# Design review: a nanobody against tapeworm VWA5A

An asparagine sits midway along a target helix, with acidic side chains around it and small hydrophobic ones further on. This site belongs to von Willebrand factor A domain-containing protein 5A from Schistocephalus solidus; the sequence may represent a single domain.

Target: MDVAGNEETPKDILVSVAELQNLKGFWKLEAKLAALLDCQLDKLISSKPKKPTELEDAVWATALVVAFLKTKFADRRLEWQLMAKKAQAWLAGRLTAESSVDEVINEAAAVLVATSGPMKQKK

Starting nanobody: EVQLVESGGGVVQPGGSLRLSCAASGSFLSIGVFAWYRQAPGKQRELVALITARDATYSADSVKGRFTISRVNAKDTVYLQMNSLRPEDTALYYCYMFYLEGLDLSEYWGQGTLVTVSS

Co-folded model of the target and the binder:
Amino acid sequence: MDVAGNEETPKDILVSVAELQNLKGFWKLEAKLAALLDCQLDKLISSKPKKPTELEDAVWATALVVAFLKTKFADRRLEWQLMAKKAQAWLAGRLTAESSVDEVINEAAAVLVATSGPMKQKK
Amino acid sequence: EVQLVESGGGVVQPGGSLRLSCAASGSFLSIGVFAWYRQAPGKQRELVALITARDATYSADSVKGRFTISRVNAKDTVYLQMNSLRPEDTALYYCYMFYLEGLDLSEYWGQGTLVTVSS
């Protein structure tokens, strides 16, 4: 229960992430997103896989968001699961047979763990 | 389900070297992200290094240049080569593995192997 006034109350991070999702299911790799993920944009850009084939920026951003939801907000899964399913469907349409959606999401999760600290504890 | 078994810990002098091993068994090892964490007495557990299925590696600044993580998929084993050890590296070292599949996060911890650096 938030007792702060609504004008200065920070938005829920999940609402903010959802507002940035494109109607097709992806996110842009941009400063607004990096701020929501609590990461430096330069580190997100430099971590983008370039081999065997360089990923599109939107593919990487989208994998980063899905990894973020699964690793930081596991306890709020019902609030983000449709957003994540839409994102994963979009990823599946962008990736070639040589890259699976799960593989790319796990690569993104490693970046978040390396830059953000340990996973949120589960009960 | 995944099991992780660490070995290679011990007592070593400052400046010495140790190689930790983490033997993994179970499902989804080929997509898993492996890491070493450590916890010194009175401190929070901290990431030391991690390695991905594509062999991308990341190391904490405090160990960069001294510790190297690697994996040998044929043996399902992850290693931490620890060189130029310092007293502040004294900690319980844990192997950790996670993978994301579908909407689920699965995480696994070993029981830890103790590293003591003292003269």

All structures and binding outcomes here were computed, not measured. Numbering is sequential along each chain, rather than by antibody convention. Each variant was built on the incumbent, the best design up to that point, and compared with it.

## 1. Glu101Gln

Here is what Glu101Gln did in CDR3: it left predicted affinity about the same. The glutamate had lain near the like charge of target Asp102, which glutamine only brushed. That repulsion apparently cost little, and the starting design stayed.

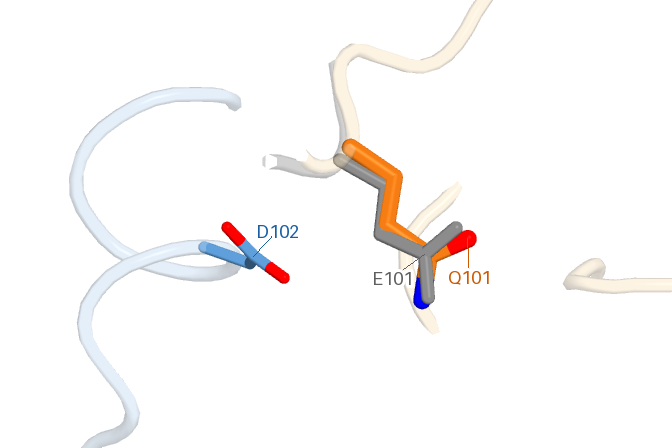
Glu101Gln beside target Asp102, with the old side chain gray, the new one orange and target residues blue. Here and below, any dashes link polar atoms that lie close in one sampled model; the text counts only contacts that most of the models share.

## 2. Val33Leu and Leu100Glu

Consider Val33Leu with Leu100Glu, which worsened predicted binding sharply. CDR1's Val33 had rested on target Asn106 and Ala110, and CDR3's Leu100 on target Ala67, Lys70 and Thr71. The discarded variant could not be placed reliably, so neither replacement could be singled out.

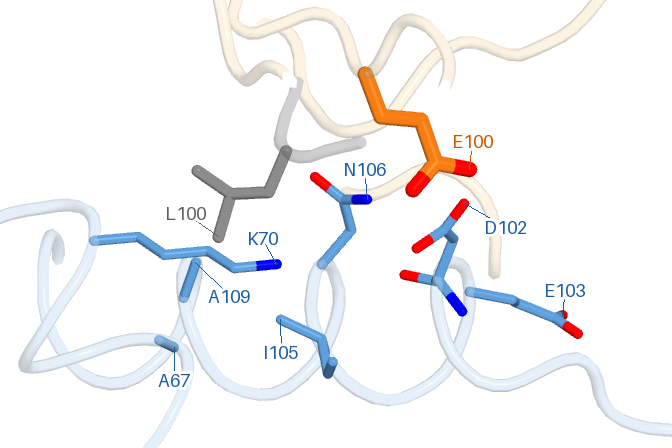
Leu100Glu, overlaid on the earlier design's pose, near target Ala67, Lys70, Asp102 and Asn106.

## 3. Arg54Asn

The short version for Arg54Asn: likely no change in binding, so it was not kept. In CDR2, arginine had formed a salt bridge with target Glu103 and hydrogen bonds to target Ser99 and the Lys51 backbone. Asparagine lost these but kept the backbone bond to target Glu107 and added a side-chain bond there, perhaps compensating.

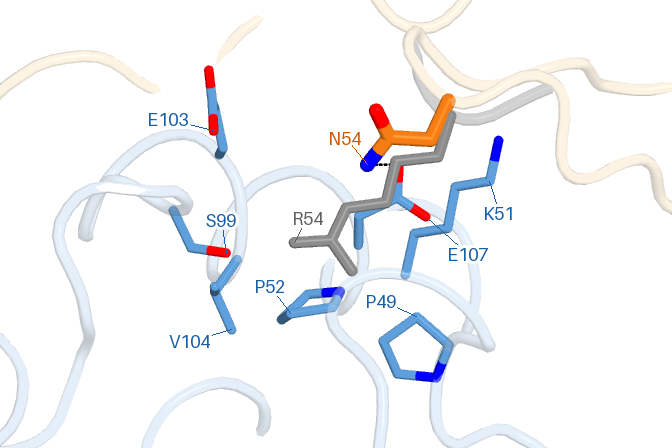
Arg54Asn near target Lys51, Ser99, Glu103 and Glu107.

## 4. Arg54Asp

With Arg54Asp, predicted binding deteriorated, and the incumbent stood. Aspartate retained the backbone bond to target Glu107 but brought a negative charge beside it, and binder Leu47 lost contact with target Ala114. Since the similarly sized asparagine was tolerated, charge was the probable cause.

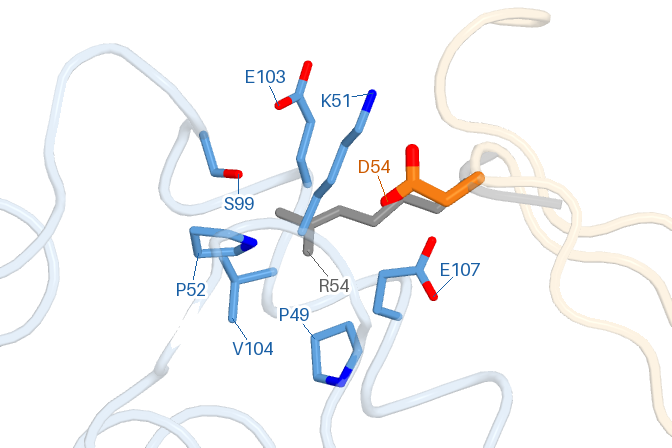
Arg54Asp near target Lys51, Ser99, Glu103 and Glu107.

## 5. Thr52Arg, Leu100Tyr and Gly102Trp

The variant with Thr52Arg, Leu100Tyr and Gly102Trp seemed, in the model, to have far lower affinity and was dropped. In CDR2, Arg52 exchanged threonine's hydrogen bond to target Glu107 for a salt bridge. In CDR3, Tyr100 touched target Ala109 in place of Ala67, and Trp102 preserved glycine's backbone bond to target Lys70. These contacts did not explain the loss, though the combined bulk may have contributed.

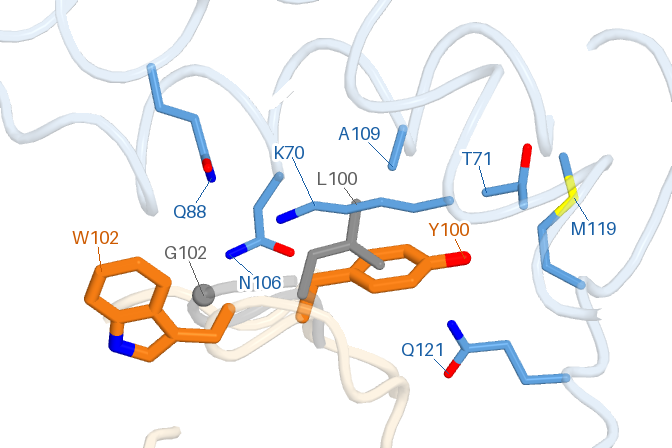
Leu100Tyr and Gly102Trp near target Lys70, Thr71, Asn106 and Ala109.

## 6. Thr52Glu

On its own, Thr52Glu lowered predicted affinity and was set aside. A hydroxyl bonded to target Glu107 gave way to a carboxylate facing a like charge. Binder Arg54 also lost its backbone bond to that glutamate, and binder Leu105 left target Met119. As at position 54, an acid appeared poorly suited here.

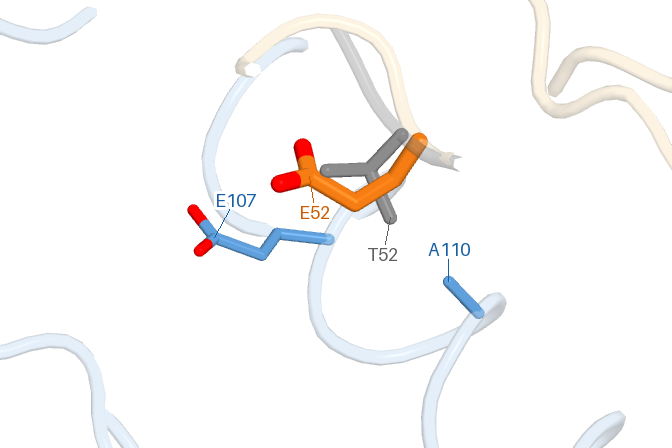
Thr52Glu beside target Glu107 and Ala110.

## 7. Val33Gly, Arg54Asn and Leu103Met

Taken together, Val33Gly, Arg54Asn and Leu103Met tended to worsen modelled binding and were not adopted. Glycine gave up valine's packing against target Asn106 and Ala110. Asn54 still bonded to target Glu107, while CDR3's Met103 added target Ala84 to leucine's contacts with Arg77 and Lys85. Arg54Asn alone had been neutral, and the missing valine was a plausible but unproven cause.

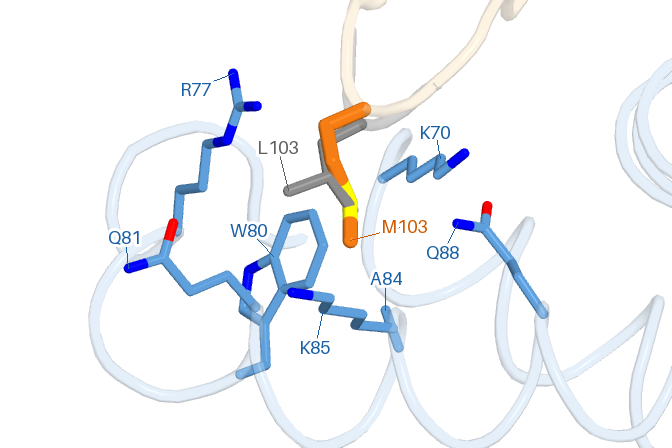
Leu103Met near target Arg77, Ala84 and Lys85.

## 8. Tyr99Thr and Leu105Met

In short, Tyr99Thr with Leu105Met likely meant better binding, and this CDR3 variant became the incumbent. Tyrosine had only grazed target Asn106, whereas threonine hydrogen-bonded to it, as did the backbone of binder Ile31. Met105 gave up leucine's contact with target Met119 and merely skimmed Lys70 and Thr71. Better pairing with the asparagine's amide may explain the gain, though neither replacement was tested alone.

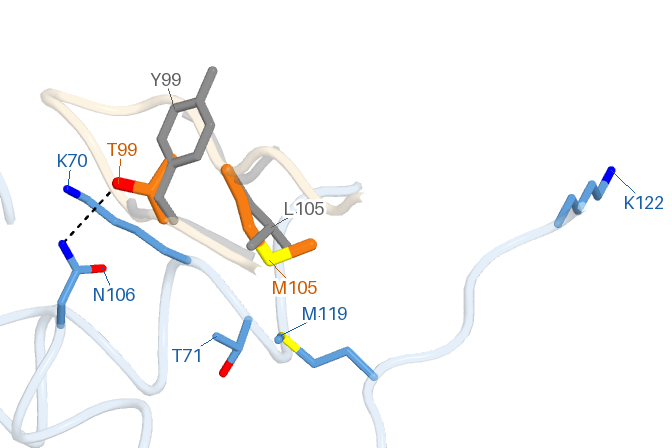
Tyr99Thr and Leu105Met near target Lys70, Thr71, Asn106 and Met119.

## 9. Met105Arg and Glu107Asp

Under Met105Arg and Glu107Asp, both in the binder's CDR3, predicted binding held steady, leaving the incumbent in place. Arg105 bonded to the backbones of target Thr71 and Lys120, and Asp107, replacing a glutamate without stable contacts, bonded to target Gln121. However, binder Ile31 and Thr99 lost their bonds to target Asn106, possibly cancelling any benefit.

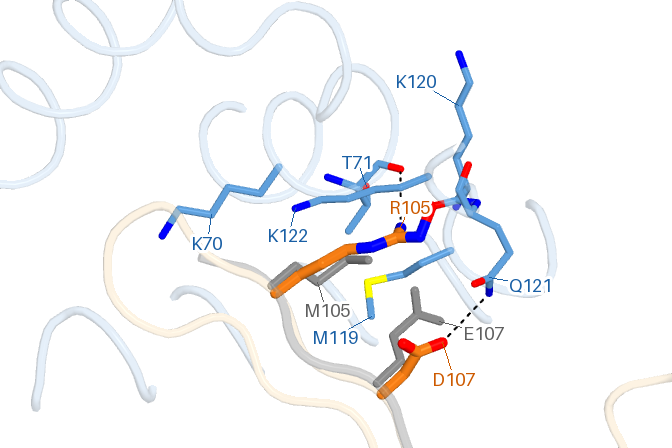
Met105Arg and Glu107Asp near target Thr71, Met119, Lys120 and Gln121.

## 10. Val33Ile, Leu50Glu and Glu107Ser

For the binder with Val33Ile, Leu50Glu and Glu107Ser, computed affinity appeared far lower, and it was discarded. No dependable pose emerged. CDR2's Leu50 had covered target Ala110 and Val113, a nonpolar patch offering a carboxylate no partner. That made Leu50Glu the chief suspect, without clearing the other replacements.

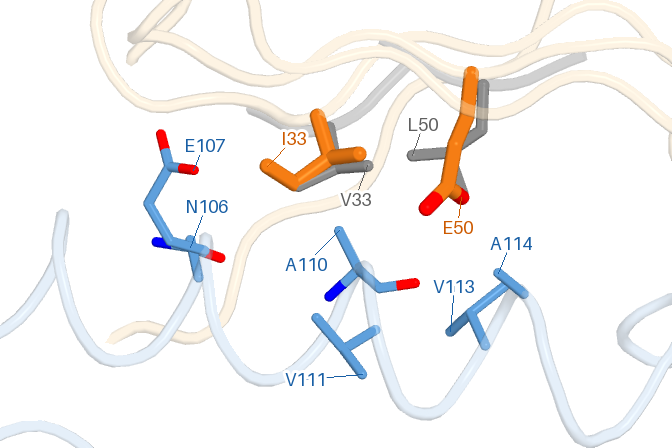
Leu50Glu and Val33Ile near target Asn106, Ala110 and Val113.

## 11. Val33Phe and Tyr96Val

The pair Val33Phe and Tyr96Val kept predicted affinity about level and was not retained. Phenylalanine extended valine's footprint to target Ala109 and Val113, while binder position 96 made no lasting contact either way. Binder Phe98 lost target Ala109, Leu100 lost target Ala67, and Ile31 lost its bond to target Asn106. The ring seemingly gained ground at its neighbors' expense.

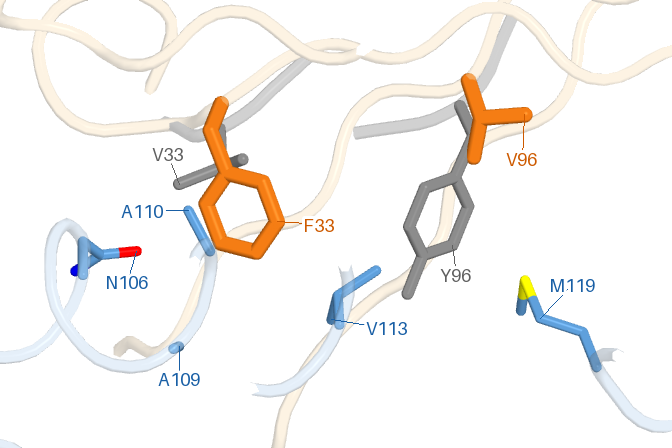
Val33Phe and Tyr96Val, with target Asn106, Ala109, Ala110 and Val113.

## 12. Ile31Lys, Leu100Asp and Leu103Trp

Consider next Ile31Lys, Leu100Asp and Leu103Trp, which improved predicted binding and gave a new incumbent. Asp100 traded some of leucine's packing for a salt bridge with target Lys70, despite lying near target Asp102. Trp103 leaned on target Arg77, where leucine had touched Lys85. In CDR1, Lys31 lost isoleucine's contact with target Glu103. Positions 31 and 100 both kept their backbone bonds to target Asn106. The salt bridge may have helped, but its share was not isolated.

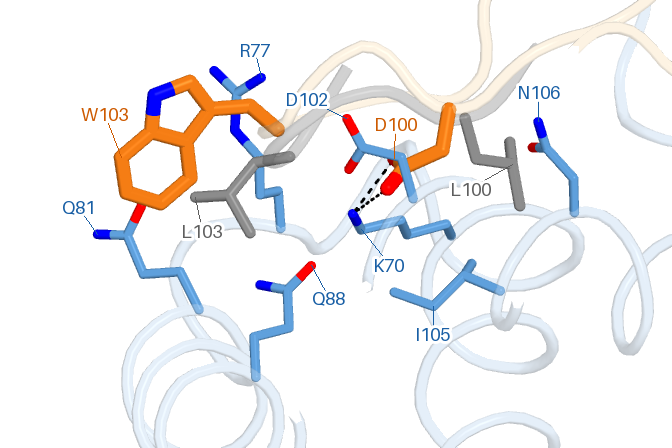
Leu100Asp and Leu103Trp near target Lys70, Arg77, Asp102 and Asn106.

## 13. Lys31Ile

The verdict on Lys31Ile: likely better binding, and it was carried forward. The restored isoleucine packed against target Asp102 and Glu103, with which lysine had formed no salt bridge. Backbone bonds also appeared from binder Ala53 to target Glu107 and from binder Gly102 to target Asp102, although binder Asp104 lost its bridge to target Arg77. Packing seemed to matter more here than charge, implying that the previous gain came from the CDR3 pair.

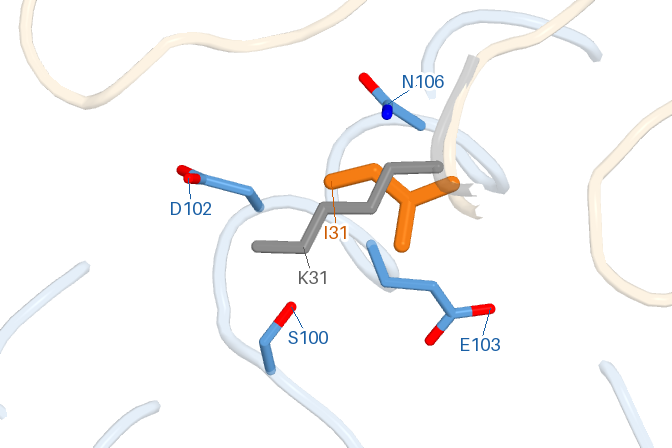
Lys31Ile near target Asp102, Glu103 and Asn106.

## 14. Glu101Tyr

With Glu101Tyr, modelled binding held roughly steady, and the incumbent remained. Glutamate had scarcely reached target Asp102, and tyrosine found no consistent partner. Binder Gly102 lost its bond to that aspartate, while binder Trp103 gained contact with target Lys85. As with glutamine, side chain 101 appeared to contribute little.

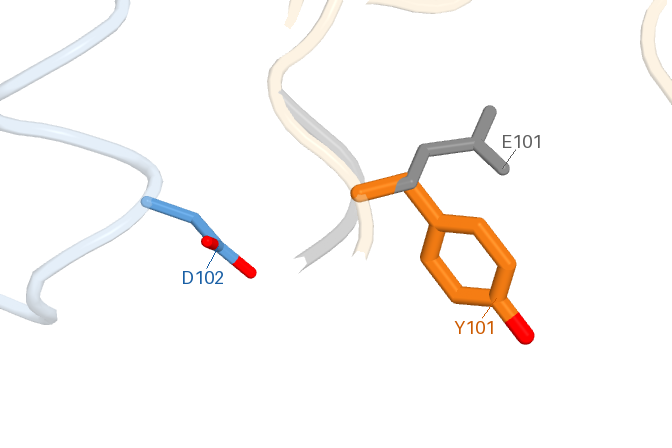
Glu101Tyr near target Asp102.

## 15. Leu50Met

The Leu50Met variant's predicted affinity was seemingly the same as the incumbent's, so leucine stayed. Methionine still covered target Ala110 and Val113 and also reached Ala114. Either hydrophobic side chain appeared to suit this patch, with no clear reward for the extra reach.

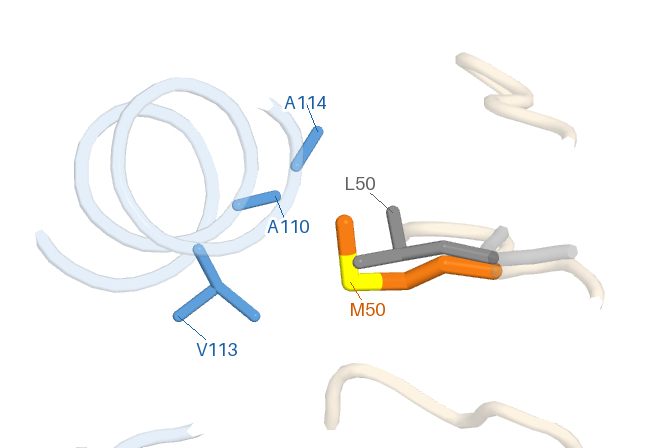
Leu50Met against target Ala110, Val113 and Ala114.

## 16. Asp100Gly and Glu101Leu

Here is what Asp100Gly with Glu101Leu did: it lowered predicted affinity, and the incumbent stood. Glycine kept the backbone bond to target Asn106 but lost the salt bridge to Lys70 and packing against Ile105. Leu101 settled against target Asp102, and binder Gly102 lost its bond there. Since position 101 had tolerated other replacements, removing Asp100 was the likelier cause.

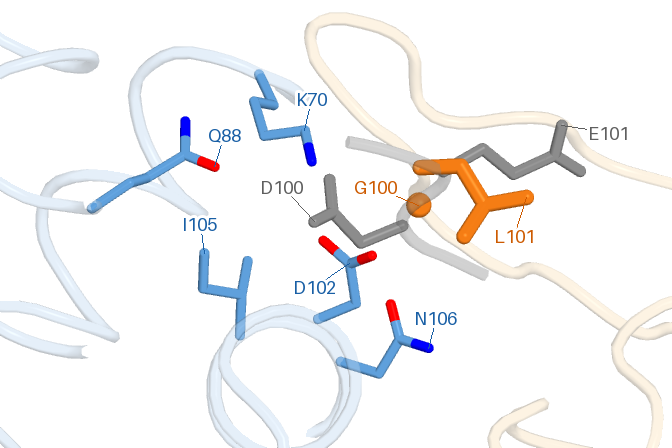
Asp100Gly and Glu101Leu near target Lys70, Asp102, Ile105 and Asn106.

## The resulting design

The best design was variant 13, carrying Tyr99Thr, Leu100Asp, Leu103Trp and Leu105Met. It was predicted to bind far better than the start, with a confidently modelled interface.

Final nanobody: EVQLVESGGGVVQPGGSLRLSCAASGSFLSIGVFAWYRQAPGKQRELVALITARDATYSADSVKGRFTISRVNAKDTVYLQMNSLRPEDTALYYCYMFTDEGWDMSEYWGQGTLVTVSS

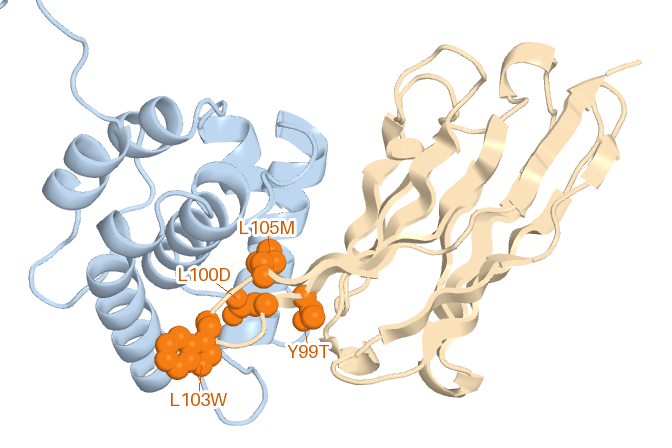
The final complex, with the target pale blue, the binder pale orange and side chains differing from the start as orange spheres.

## What the predictions favor

The predictions favor surrounding target Asn106 with hydrogen bonds, from binder Thr99 and the backbones of positions 31 and 100. Isoleucine is preferred to lysine at 31. Aspartate at 100 pairs with target Lys70, while binder Gly102 offers backbone bonds to target Lys70 and Asp102. Trp103 and Met105 arrived in favorable combinations, but their own value is unresolved.

The nonpolar stretch of target Ala109, Ala110, Val113 and Ala114 suits hydrophobic cover from binder Val33, Leu50, Tyr58 and Phe98, with methionine acceptable at 50. Target Glu107 suits a small hydrogen-bond donor such as threonine at binder position 52, and arginine or asparagine at 54. Position 101 appears permissive.

Acids at 52 and 54 are the clearest things to avoid. Charge at 50, glycine at 33 or 100, and several bulky replacements at once also merit caution, though each was seen only in combination.